Tuning an antibody against a 2Fe-2S ferredoxin

Our target is a 2Fe-2S ferredoxin from Pseudomonadota: MSRHADDPAALYRCHVFCCVNQREEGHPRGCCADKGSVELREYMKAKAKEMGLKRVRINSSGCLDRCELGPSVVVYPEGVWYRCETKEDVDEVLKTHIRDGGRVRRLMMDAKE

Our starting binder is an antibody Fv: VH: QVQLQESGPGLVAPSQSLSITCTVSGFSLTSYQVNWVRQPPGKGLEWLGMITNTGRTLYNSALKSRLSISKDNSKSQVFLKMNSLHTDDTARYYCARKSPLGLDYWGQGTTVTVSS VL: DIVLTQSPASLSASVGETVTITCRASGNIFSSLAWYQQKQGKSPQLLVYYASKLADGVPSRFSGSGSGTQYSLKINSLQPDDFGSYYCQHSFTDMSTFGGGTKLEIK

Antibody residues carry HC or LC for heavy or light chain, and unlabelled residues belong to the target. Numbering is sequential along each chain. Every structure and binding outcome here is a computational estimate, and none has been measured.

The site is rich in acids. The heavy chain faces E25, D34, E39, E85 and D89, while the light chain lies against the helix bearing V38, Y43 and A46 and reaches the backbone of K87 and E88. Each variant is built on the best design so far, the incumbent, and compared with it.

We begin with HC R97H, LC F30I and LC D94W. The arginine forms a salt bridge with E25, the phenylalanine rests on A46, and the aspartate hydrogen-bonds to the backbone of K87 and E88. Predicted affinity is far lower. No reliable binding arrangement emerges, so we cannot apportion the blame.

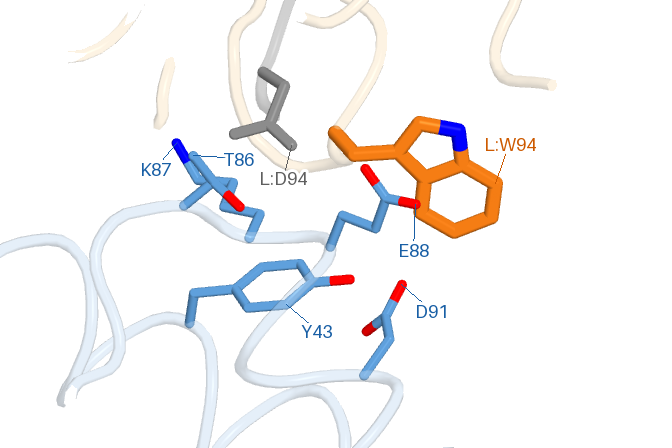
LC D94W is shown near T86, K87 and E88, with the old side chain gray, the new one orange and target residues blue. Throughout, dashed lines are the polar contacts of just the one model drawn; only those that persist from model to model count as bonds in the text.

Next come HC S31D, HC K98Q and LC D94T. The serine grazes G30, D34 and K35, the lysine pairs with E39, and the aspartate holds the target backbone. This is expected to hurt badly. The placement is uncertain, but adding an acid near D34 and removing the positive partner of E39 may both suit this surface poorly.

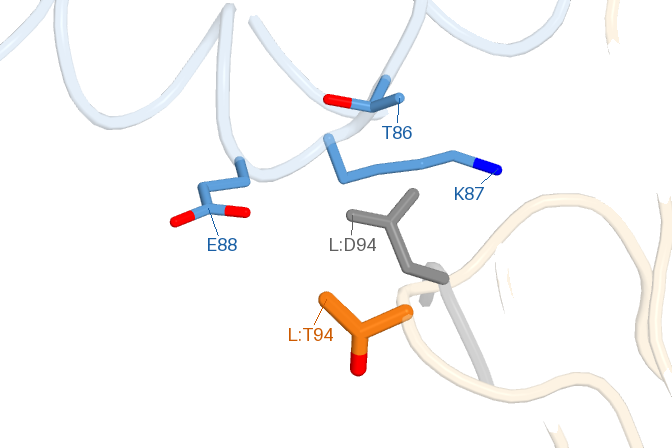
LC D94T is overlaid on the earlier pose beside T86, K87 and E88.

HC T54P and LC F30I replace a hydrogen-bond partner of E85 and the ring against A46. Predicted affinity decreases sharply, with no trustworthy geometry to inspect. Proline has no hydroxyl and isoleucine no flat ring, and either loss could matter.

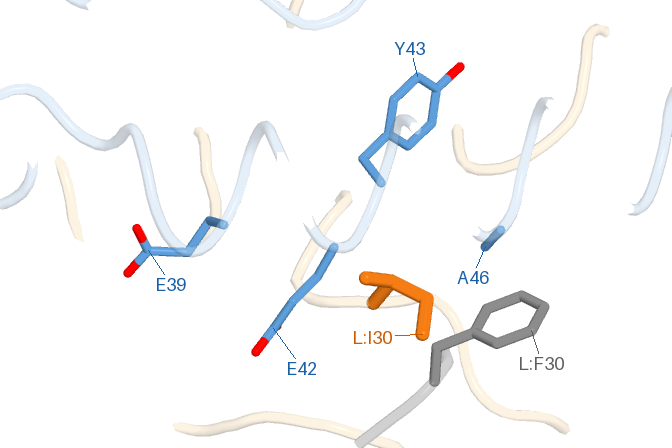
LC F30I appears with E42, Y43 and A46.

Now take HC S31N and LC F30Y, changing the serine that skims G30 and that same ring on A46. The pair is expected to enhance affinity, and both mutations enter the incumbent. The asparagine settles against G30, while the tyrosine keeps the A46 contact and reaches E50 with a hydrogen bond. Slightly longer polar side chains seem to gain reach, though we cannot separate their contributions.

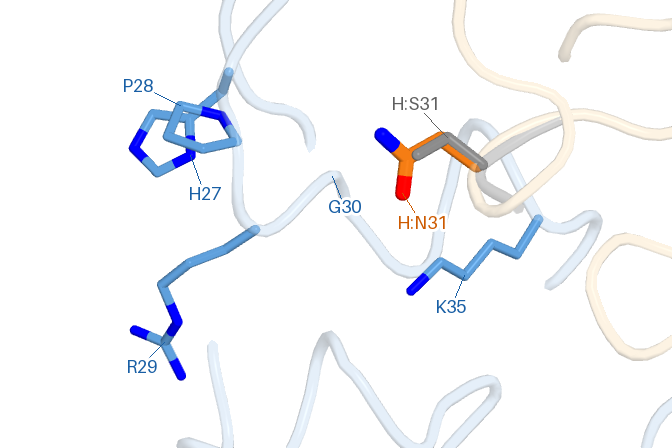
HC S31N is shown with P28, R29, G30 and K35.

HC N53D and LC T93A alter an asparagine lying against K35 and a threonine just brushing K87. They are predicted to be very damaging, and the complex is poorly defined. Aspartate beside a lysine sounds attractive, but nearby E85 may repel it.

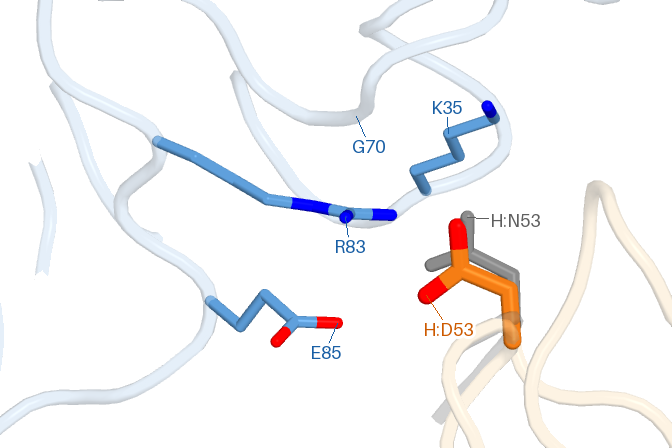
HC N53D is drawn among K35, G70, R83 and E85.

With HC T54V, HC R97A and LC Y30V, we change a hydrogen-bond partner of E85, the salt-bridge partner of E25, and the ring spanning A46 and E50. Predicted affinity falls steeply. There is no dependable model, but these small nonpolar side chains cannot reproduce the polar interactions.

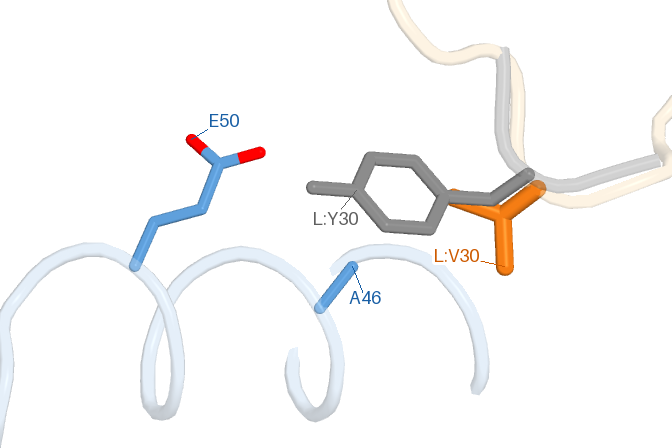
LC Y30V is superimposed on the earlier pose near A46 and E50.

Consider HC Y32S with LC T93I. The tyrosine lies against D34 and hydrogen-bonds to it, while the threonine hardly meets K87. The variant is expected to reduce affinity greatly, and its contacts are unresolved. Serine keeps a hydroxyl but is probably too short to stand in for tyrosine.

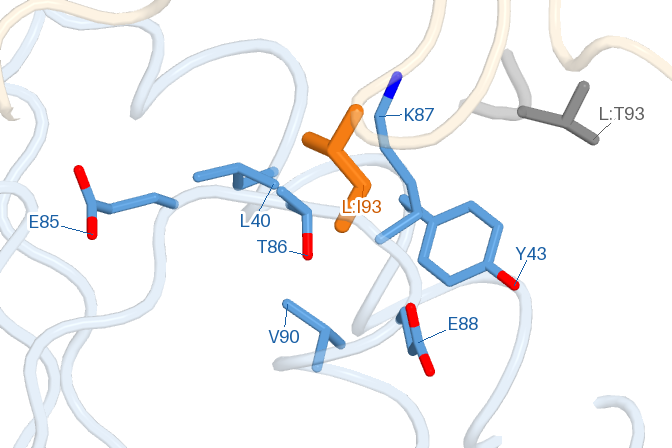
LC T93I is laid onto the earlier pose near Y43, T86 and K87.

HC T30S and HC R56Y change a marginal neighbour of K35 and an arginine that bridges E85 and D89, close to the like charge of R106. Predicted affinity is lower. The serine remains marginal, the tyrosine leans on T86, and LC S91 loses its hydrogen bond to E39. The salt bridges were probably worth more than any relief from R106.

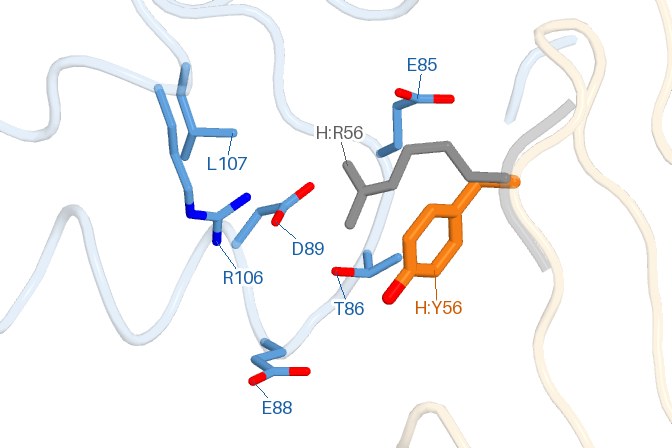
HC R56Y appears with E85, T86, D89 and R106.

HC R56Q changes that arginine again, now with HC L58Y at a leucine resting on T86. This is expected to hurt. Yet the glutamine hydrogen-bonds to E85 and D89, the tyrosine to T86 and E88, and HC N53 to E85. Meanwhile HC N31 leaves G30, and HC Q33 loses its bond to the K35 backbone. New neutral bonds apparently fail to repay the lost charge pairing and contacts.

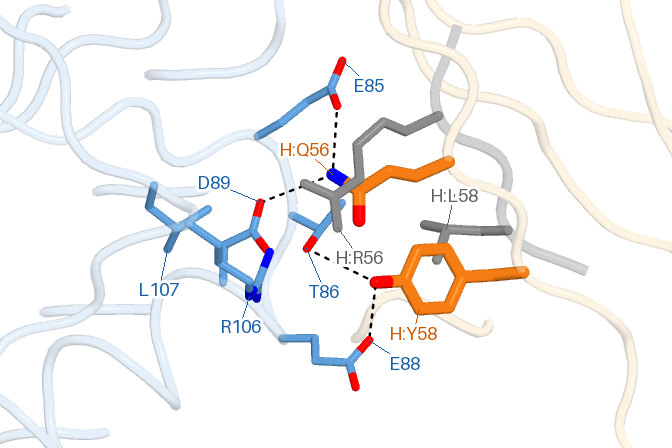
HC R56Q and HC L58Y are shown with E85, T86, E88 and D89.

HC Q33R and LC D94T both replace residues that bond to target backbone, the glutamine at K35 and the aspartate at K87 and E88. Predicted affinity drops a long way. The arginine bonds to the D34 backbone and pairs with E39, but the threonine merely rests against L40 and T86. LC S91 loses its bonds to E39 and K87, and LC Y30 its bond to E50. A loosened light chain is a plausible cause.

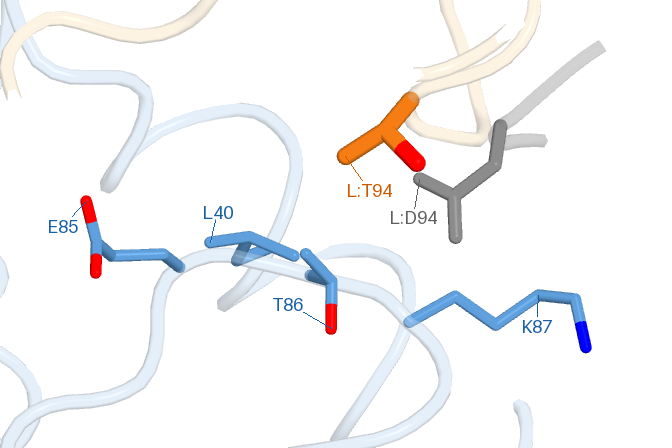
LC D94T is shown near L40, T86 and K87, with the old binder laid onto the new pose.

LC Y30H and LC F92L change the rings around A46, the second of which also touches Y43 and bonds through its backbone to K87. The combination is predicted to be severely damaging. No clear binding mode appears, but smaller side chains may cover this helix less well.

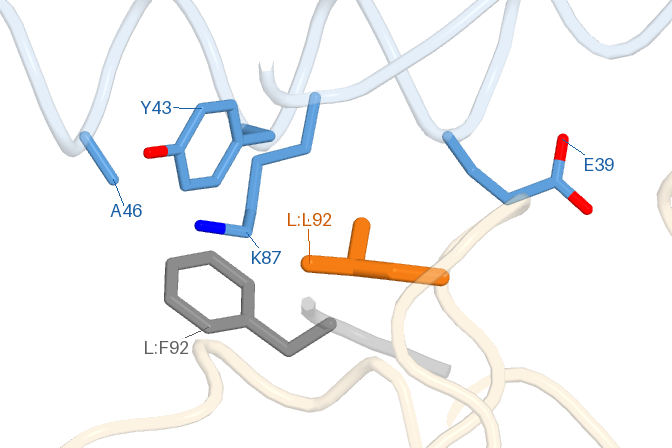
LC F92L is drawn with Y43, A46 and K87.

In HC Y32F, HC T52R and LC F92Q, the original residues bond to D34, bond to E85 and cover Y43 and A46, respectively. Predicted affinity is much lower, and the docking is uncertain. Any attraction between arginine and E85 may be outweighed by its bulk or by the lost hydroxyls and ring.

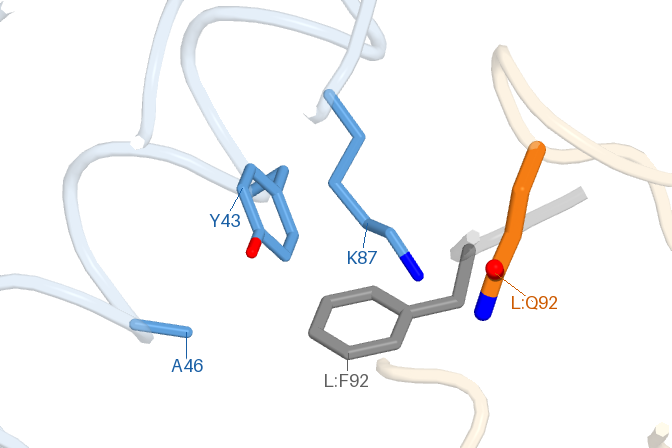
LC F92Q appears beside Y43, A46 and K87.

HC T52V, LC Y30L and LC S91V replace hydroxyl-bearing residues that bond to E85, E50 and E39. We see a large decrease in predicted affinity, without a credible complex. Facing acids with purely nonpolar groups is a likely cost.

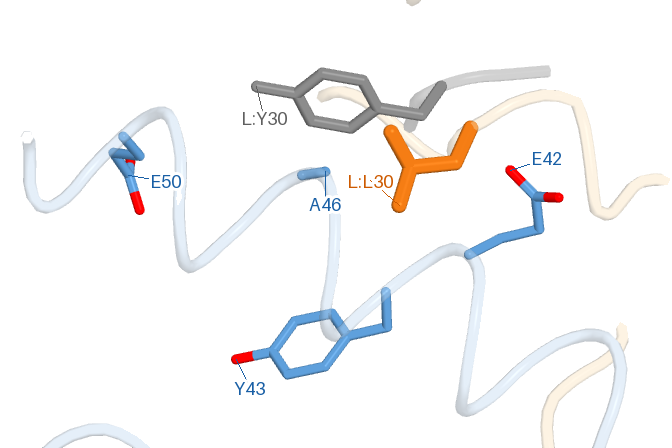
LC Y30L is shown with Y43, A46 and E50.

HC R56Y, HC K98Y and LC T93Y put tyrosine in place of the partner of E85 and D89, the partner of E39, and a slight contact with K87. They are expected to reduce affinity substantially. We cannot trust the new contacts, but removing two positive charges probably weakens attraction to this acidic site.

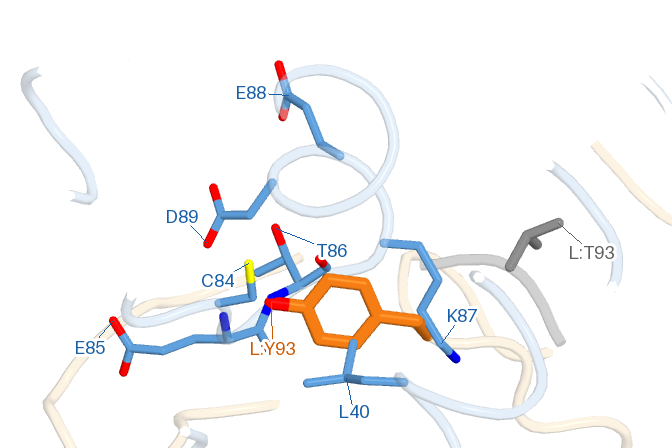
LC T93Y is overlaid on the earlier pose near L40, T86 and K87.

Turn to HC Y32S, HC R97Q and LC F92R, where the incumbent touches D34, E25 and the Y43 and A46 patch. These are predicted to be highly damaging, leaving the antibody with no settled position. Losing two rings and a salt bridge offers several possible explanations.

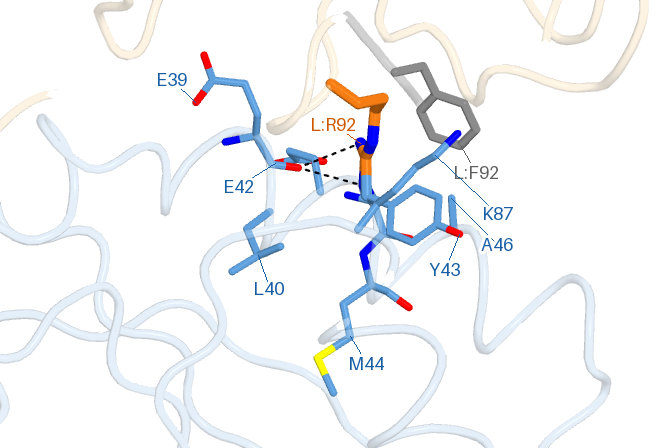
LC F92R is drawn among E39, Y43, A46 and K87.

HC T52N, HC K98T and LC T93W alter the hydrogen bond to E85, the salt bridge to E39 and the glancing contact with K87. Predicted affinity decreases markedly. With the structure in doubt, lost charge and crowding by tryptophan remain guesses.

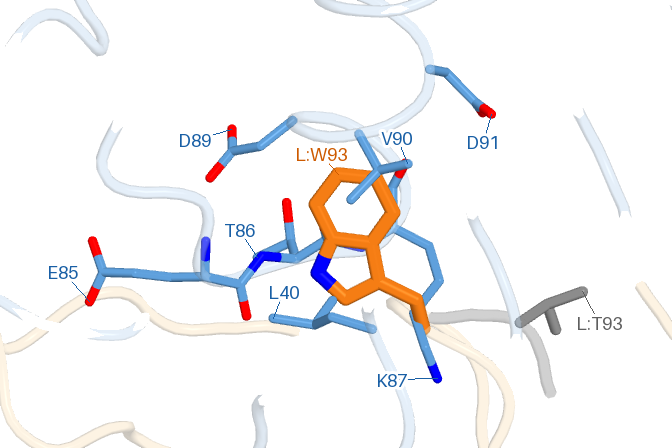
LC T93W is superimposed on the earlier pose near L40, K87 and V90.

Now consider HC Q33R, HC T54S and HC P100S. The glutamine bonds to the K35 backbone, the threonine bonds to E85, and the proline sits against A33 and D34. Predicted affinity increases, and this variant becomes the incumbent. HC R33 bonds to the D34 backbone and lies along K35, while HC S54 preserves the bond to E85. HC S100 still touches A33 and adds hydrogen bonds to Q22 and D34, its backbone joining in at D34. A richer network around D34 may outweigh the bonds lost from LC Y30 to E50 and LC S91 to E39. HC Q33R also appeared in a much poorer variant, so its company seems to matter, and no single mutation earns the credit.

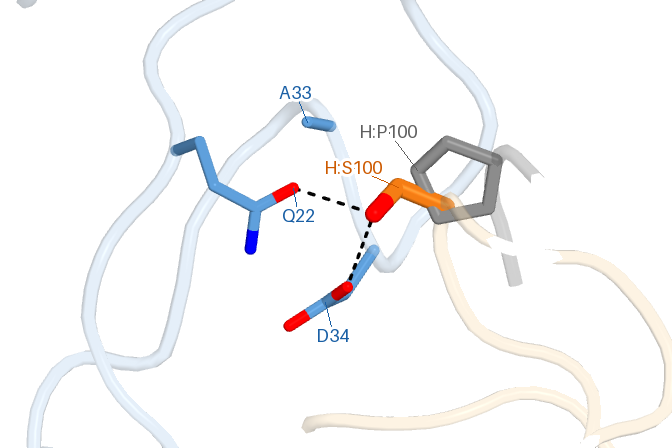
HC P100S is shown with Q22, A33 and D34.

The best design therefore carries HC S31N, HC Q33R, HC T54S, HC P100S and LC F30Y. Its interface is modelled with confidence, and its predicted affinity is far higher than at the start.

Here is its sequence: VH: QVQLQESGPGLVAPSQSLSITCTVSGFSLTNYRVNWVRQPPGKGLEWLGMITNSGRTLYNSALKSRLSISKDNSKSQVFLKMNSLHTDDTARYYCARKSSLGLDYWGQGTTVTVSS VL: DIVLTQSPASLSASVGETVTITCRASGNIYSSLAWYQQKQGKSPQLLVYYASKLADGVPSRFSGSGSGTQYSLKINSLQPDDFGSYYCQHSFTDMSTFGGGTKLEIK

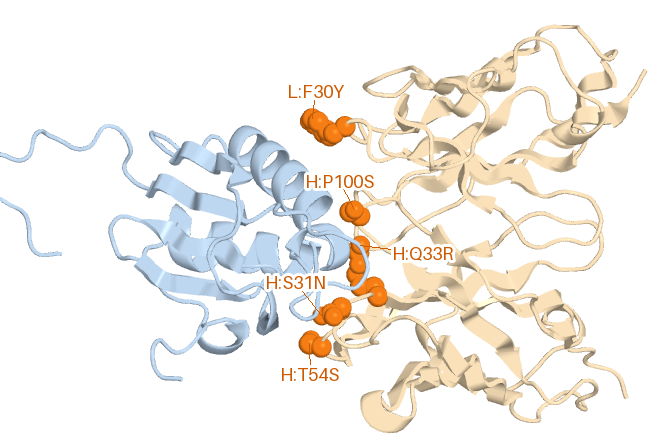
The whole final complex shows the target in pale blue, the binder in pale orange and the changed side chains as orange spheres.

So what does this target want? The predictions favor positive charge opposite its acids, with HC R56 at E85 and D89 and HC R97 at E25. They favor small hydroxyl-bearing residues at HC 52 and HC 54 beside E85, and a polar network around G30 and D34 from HC N31, HC Y32, HC R33 and HC S100. On the light chain, they favor aromatic rings at LC 30 and LC 92 over the helix, and aspartate at LC 94 against the backbone of K87 and E88.

They argue against neutralizing those arginines, shrinking the rings, swapping hydroxyls for nonpolar groups, or adding acids at HC 31 or HC 53. HC K98 also looks worth keeping, although its salt bridge is not among the final contacts. Because the mutations always came in groups, each of these preferences is an inference from combinations.